A phenylalanine near the C-terminus of the target offers a broad aromatic face, and the starting minibinder sets both of its helices against it. The target is large ribosomal subunit protein uL23 from Nitratidesulfovibrio vulgaris. Every structure here is modelled, and every gain, loss or tie is a computed estimate rather than a measurement.

Target sequence: MDYTQILVKPLVSEKATFVKEQAQQVVFFVNPRANKIEIKKAVEAAFKVKVTDVNVITKKPSDKVRQGRVVGRISGCKKAYVTLAPGEKIEFFEGV

Starting binder: SEAEEDARLALLERLFLRFYRTARRQLRTGEGEPDDATLRMQIVFNRRQLERVRAIMEARRNQ

Structure prediction before any mutation:
Amino acid sequence: MDYTQILVKPLVSEKATFVKEQAQQVVFFVNPRANKIEIKKAVEAAFKVKVTDVNVITKKPSDKVRQGRVVGRISGCKKAYVTLAPGEKIEFFEGV
Amino acid sequence: SEAEEDARLALLERLFLRFYRTARRQLRTGEGEPDDATLRMQIVFNRRQLERVRAIMEARRNQ
Repeated sequence: MDYTQILVKPLVSEKATFVKEQAQQVVFFVNPRANKIEIKKAVEAAFKVKVTDVNVITKKPSDKVRQGRVVGRISGCKKAYVTLAPGEKIEFFEGV
Repeated sequence: SEAEEDARLALLERLFLRFYRTARRQLRTGEGEPDDATLRMQIVFNRRQLERVRAIMEARRNQ
């Protein structure tokens, strides 16, 4: 599976920035079919960093509900919490 | 090597372009993130990174 098919997008929010600084972690949404080894390789290849650990959480698809009505669908996703080796940084995510 | 770095920058360009397009699609369809503000932040962030990668690539071509 190509690296651009493995990594879907980084999780970029105020909370994700805070977690990154405290835990030496970067969070990505990843392809549900991707395993930890593929995710590690993709991050290391793209960002030239050493990854020490990958933890994944899978969320099932669900309905988007507003005021008791189904108004759409929230796609299932897989999140990868990628732990960088001490002293490693992804320069593109610095200052976020 | 220079060839390896060029390949990595090309990969980064493809990744940030895909990240940007994914966030835009999700904002249009309502799929994915439940918060439009988060999706708009992701669009801006990934566009900015794409521009940075392209600037690095352009600078390397002009050396």

That phenylalanine is target F92. The binder's first helix also runs past target T4, A46 and the strand bearing K9, while a loop leads to its second helix. Each variant mutates the incumbent, the best binder so far, and is compared with it.

What does Q49→N do in the second helix?

Prediction: Predicted affinity rises. Glutamine only rests against target F92, whereas asparagine keeps that contact and hydrogen-bonds to the F92 backbone. The shorter side chain probably places its amide at a better distance. This variant becomes the incumbent.

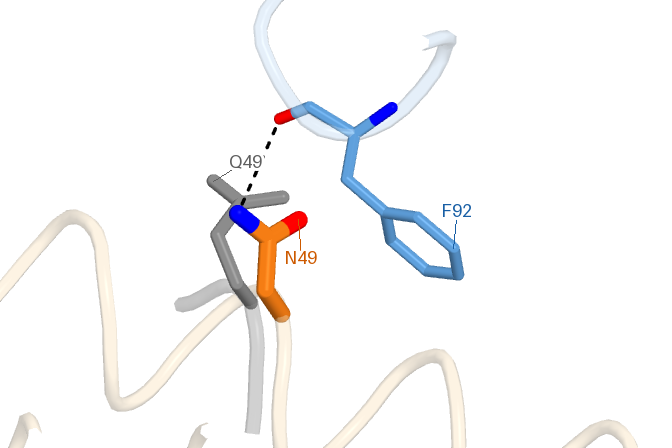
Q49→N beside target F92, with the old side chain gray, the new one orange and target residues blue. These views use one predicted model apiece and draw its polar contacts as dashes; the text goes by what most predictions agree on, which may be fewer bonds.

How does V53→P fare, one turn farther along?

Prediction: Predicted binding is much weaker, and valine stays. V53 lies against target F92, but the proline variant yields no reliable model of the complex. Proline lacks a backbone NH and may disrupt the helix.

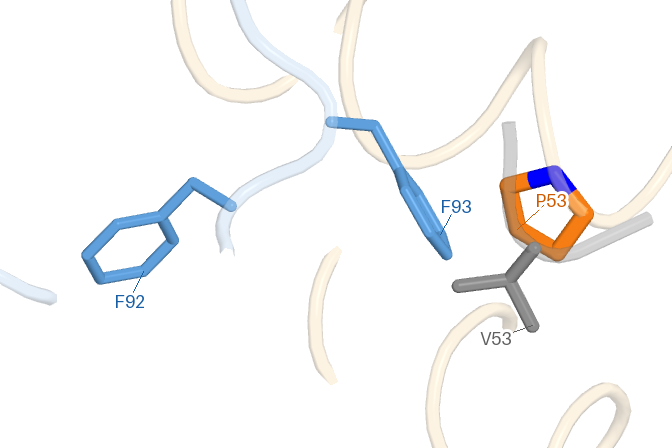
V53→P with target F92 and F93.

What follows from R8→E in the first helix?

Prediction: Predicted affinity falls sharply, so arginine is kept. R8 hydrogen-bonds to the backbone of target A46 and touches A46 and K48. Glutamate might seem a natural partner for that lysine, yet the variant has no convincing placement. Its inability to donate the hydrogen bond may matter more than charge.

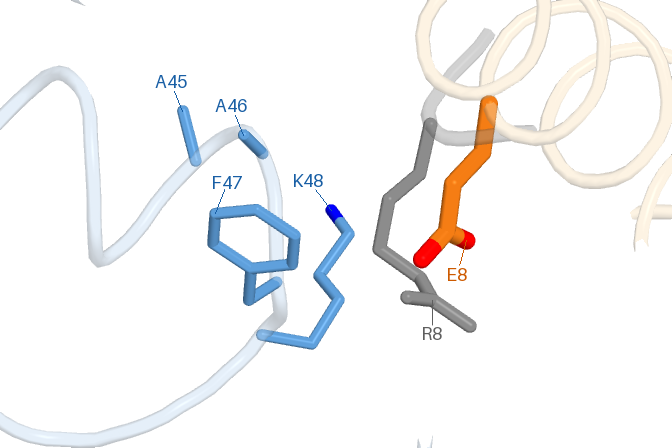
R8→E near target A45, A46, F47 and K48.

Does Q42→T in the second helix make a difference?

Prediction: Predicted affinity is about the same. Glutamine hydrogen-bonds to target K9 and contacts V12, while threonine only grazes that stretch. Binder E33 gains a salt bridge to target K59, which may compensate. The incumbent keeps Q42.

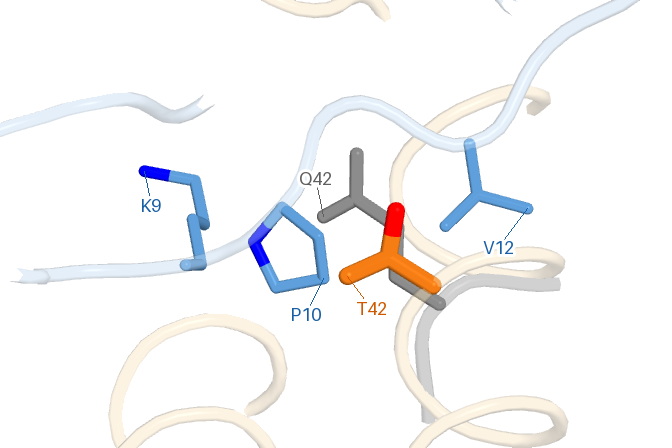
Q42→T alongside target K9, P10 and V12.

What happens with F19→W in the first helix?

Prediction: Predicted binding is stronger. Phenylalanine covers target L7, V8, K9 and P10. Tryptophan does too, but also reaches F28 and hydrogen-bonds to the backbone at L7 and V8. A larger ring with an NH donor seems to suit this nonpolar patch edged with backbone, despite small losses elsewhere. W19 is carried forward.

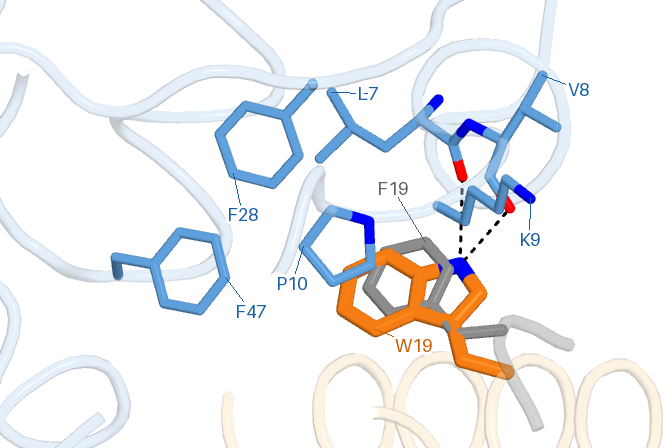
F19→W among target L7, V8, K9, P10, F28 and F47.

And R52→F, in the second helix?

Prediction: Predicted affinity is lower, and R52 remains. Both side chains lie against target F92, and binder R18 loses contact with target T4. The contacts explain little, though arginine may pair better with the ring through its positive charge.

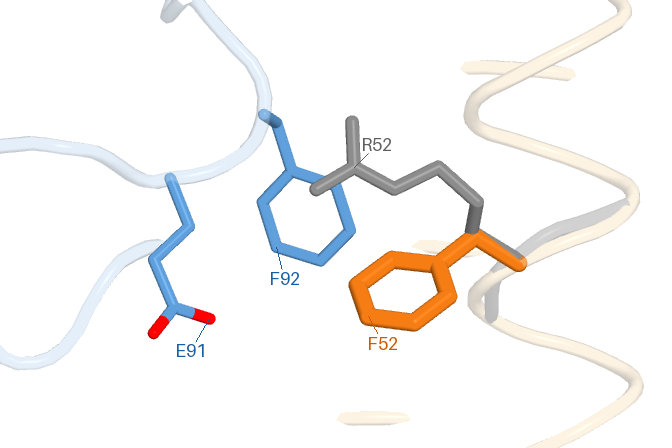
R52→F next to target E91 and F92.

What is the effect of L11→W in the binder's first helix?

Prediction: There is a steep fall in predicted affinity. Leucine sits against target Y3 and A46. Tryptophan adds T4 and L7, but binder L15 loses its own contact with L7. The bulky ring may unsettle the seating of the helix, and leucine is retained.

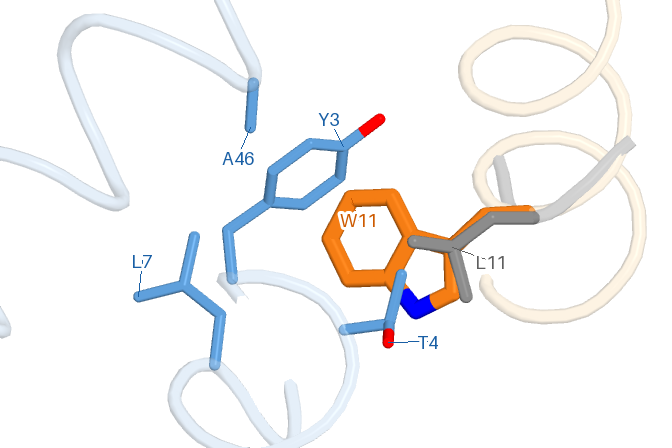
L11→W with target Y3, T4, L7 and A46, the old binder overlaid on the new pose.

How does N49→W compare with the incumbent?

Prediction: Predicted binding is far weaker. Tryptophan preserves the hydrogen bond to the backbone of target F92 and extends to E91, while binder R52 loses F92. Since asparagine also outperforms glutamine, a compact side chain appears to fit best here. N49 stays.

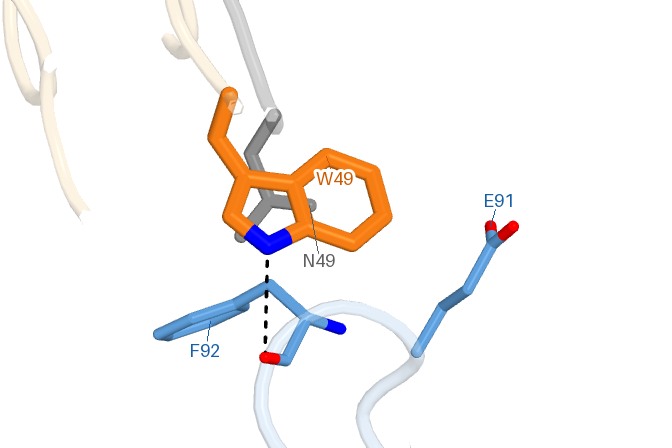
N49→W beside target E91 and F92.

What comes of F16→I + F45→P, one mutation in each helix?

Prediction: Predicted affinity falls a long way, and neither is kept. F16 touches target F92, but isoleucine finds no lasting contact. F45 spans target P10, V12, F93 and V96, whereas proline merely brushes E94. Lost aromatic packing and a distorted helix are both plausible causes, and the two mutations cannot be judged separately.

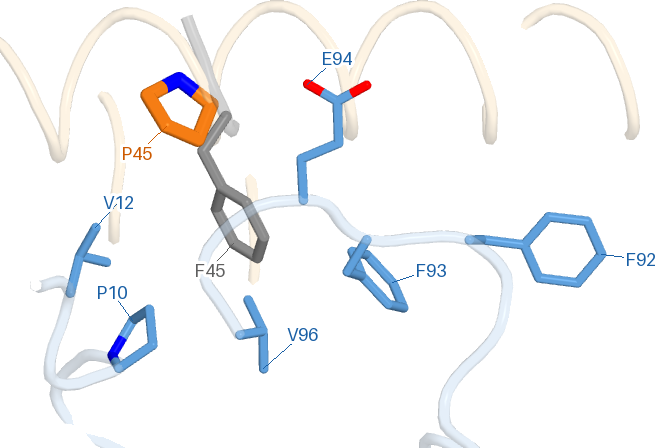
F45→P with target P10, V12, F92, F93, E94 and V96.

What about F16→L + W19→D, both in the first helix?

Prediction: Predicted affinity is much lower, with no dependable bound arrangement. The pair removes the ring facing target F92 and the indole that covers the L7 to P10 stretch. Aspartate seems ill suited to that nonpolar patch, though the leucine may share the blame. The incumbent stands.

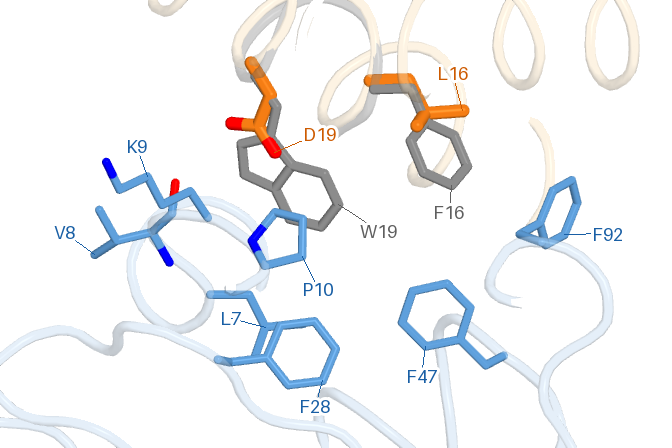
F16→L + W19→D with target L7, V8, K9, P10, F28, F47 and F92, the variant overlaid on the earlier design's pose.

Where does P34→E, in the loop, lead?

Prediction: It leads to higher predicted affinity. Proline scarcely meets target K9, while glutamate forms a salt bridge with it and rests on F29. Neighboring binder E33 also pairs with target K59. An acidic loop appears to complement these lysines, and E34 joins the incumbent.

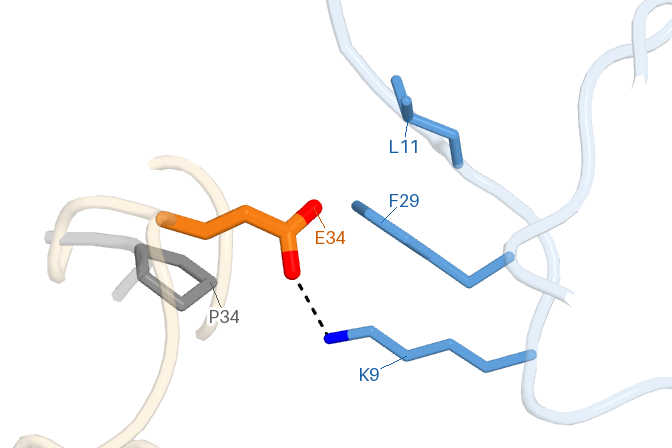
P34→E near target K9, L11 and F29.

What does F16→Y do in the first helix?

Prediction: Predicted binding is weaker, so F16 is retained. Tyrosine keeps the contact with target F92, adds F47 and hydrogen-bonds to the F92 backbone. These gains do not explain the result. One possibility is that burying the hydroxyl costs more than its bond returns.

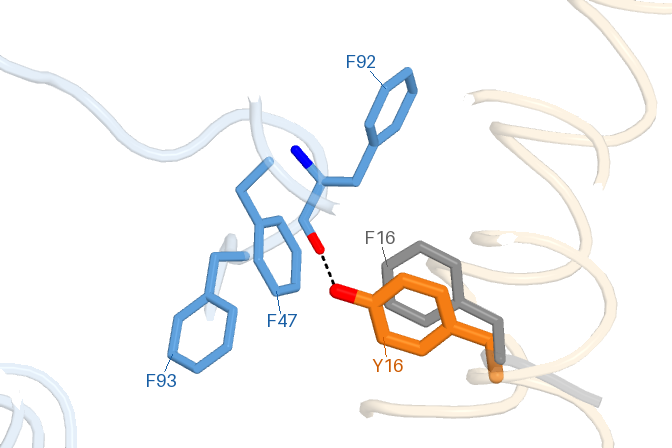
F16→Y among target F47, F92 and F93.

How does E34→K + N49→D turn out?

Prediction: Predicted affinity falls heavily, and both mutations are dropped. K34 has no stable target contact in place of the salt bridge to K9, and the pairing of binder E33 with target K59 also goes. D49 still touches target F92 but loses the backbone hydrogen bond, presumably because aspartate has no side-chain donor. Either change could contribute.

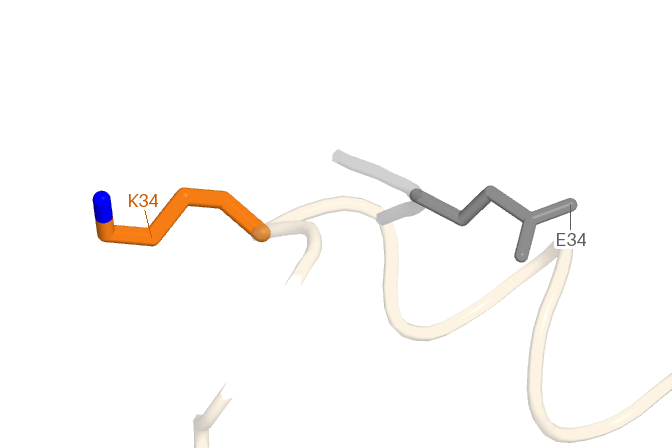
E34→K, with the old binder overlaid on the new pose and no target residue near enough to draw.

What is the result of A23→N + G32→A, in the first helix and the loop?

Prediction: Predicted affinity is higher, and this variant becomes the incumbent. Neither original residue holds a steady target contact. N23 now hydrogen-bonds to target K9, as binder Q42 lets go of it, and A32 lightly touches K9 and I74. The loop backbone gains hydrogen bonds from G30 to target K64 and from E31 to target S75. The new amide, a less flexible loop, or both may be responsible.

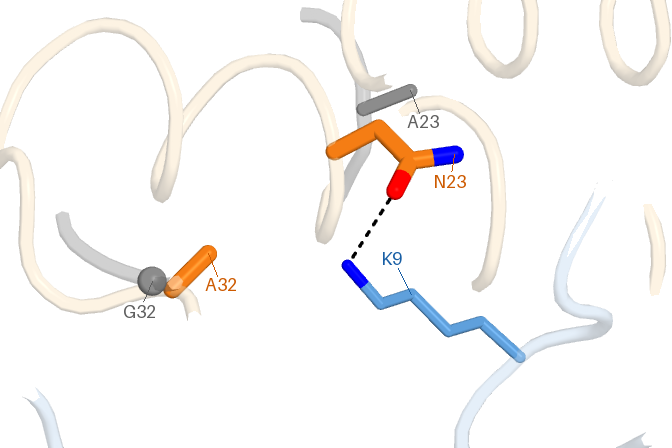
A23→N + G32→A around target K9.

What changes with L11→K in the binder's first helix?

Prediction: Predicted binding is weaker. Lysine forms a salt bridge with target D2 and touches Y3 and T4, but gives up leucine's contact with A46. Taken with the tryptophan variant, this suggests a preference for a medium-sized nonpolar side chain. Leucine stays.

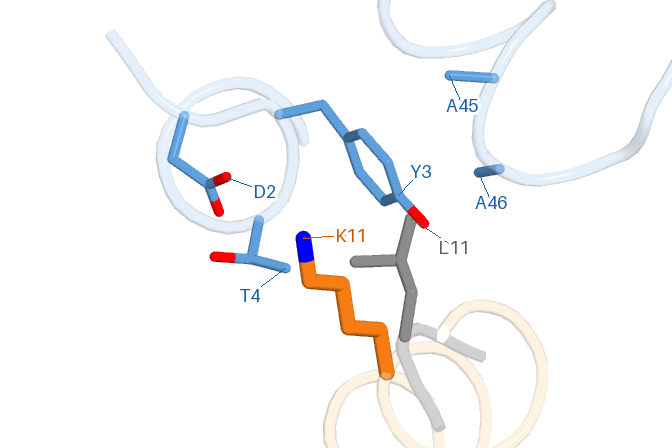
L11→K with target D2, Y3, T4, A45 and A46.

How does W19→L + N23→Q fare in the first helix?

Prediction: Predicted affinity is far lower, and the complex cannot be modelled with confidence. Leucine cannot reproduce the indole's broad coverage or its hydrogen bonding to the backbone of target L7 and V8. Glutamine may also be too long to meet K9 as asparagine does. Their separate effects are unknown, and neither is adopted.

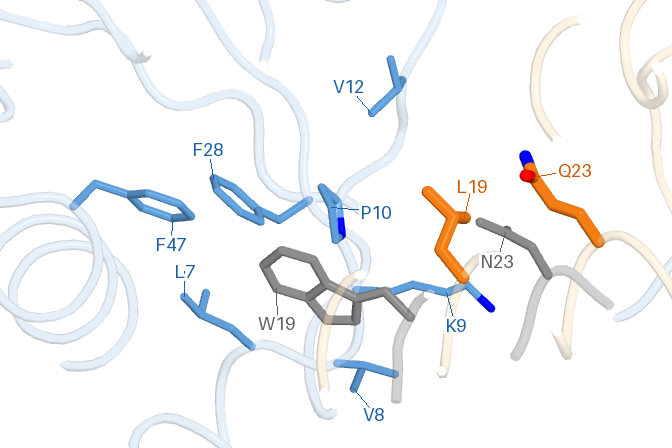
W19→L + N23→Q with target L7, V8, K9, P10, V12, F28 and F47.

The best design overall carries F19→W + A23→N + G32→A + P34→E + Q49→N. Its interface is modelled with confidence, and its predicted binding is much stronger than that of the starting binder.

Final binder: SEAEEDARLALLERLFLRWYRTNRRQLRTGEAEEDDATLRMQIVFNRRNLERVRAIMEARRNQ

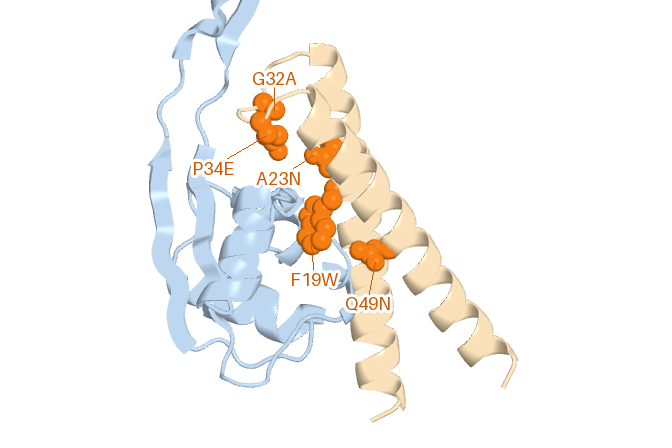
The final complex, with the target pale blue, the binder pale orange and the side chains that differ from the start shown as orange spheres.

What, then, does this target want from a binder?

The predictions favor a largely nonpolar surround for target F92, supplied by binder L12, F16, F45 and V53 together with R52, plus a compact donor, N49, for its backbone. Along target L7 to P10 they favor tryptophan at binder position 19, combining broad packing with backbone hydrogen bonding. Near target A46 they favor arginine at position 8 and leucine at position 11.

Around target K9, the favored design offers amides at positions 23 and 26 and a glutamate at 34, with binder E33 facing target K59 and K79. Position 42 tolerates threonine in the one setting tried.

The predictions argue against proline in the second helix, tryptophan at 11 or 49, phenylalanine at 52 and glutamate at 8. Variants that remove the aromatic rings at 16, 19 or 45, or put lysine at 34, also do poorly, though each carries another mutation. As tyrosine at 16 and lysine at 11 show, a new hydrogen bond or salt bridge does not by itself mean higher predicted affinity.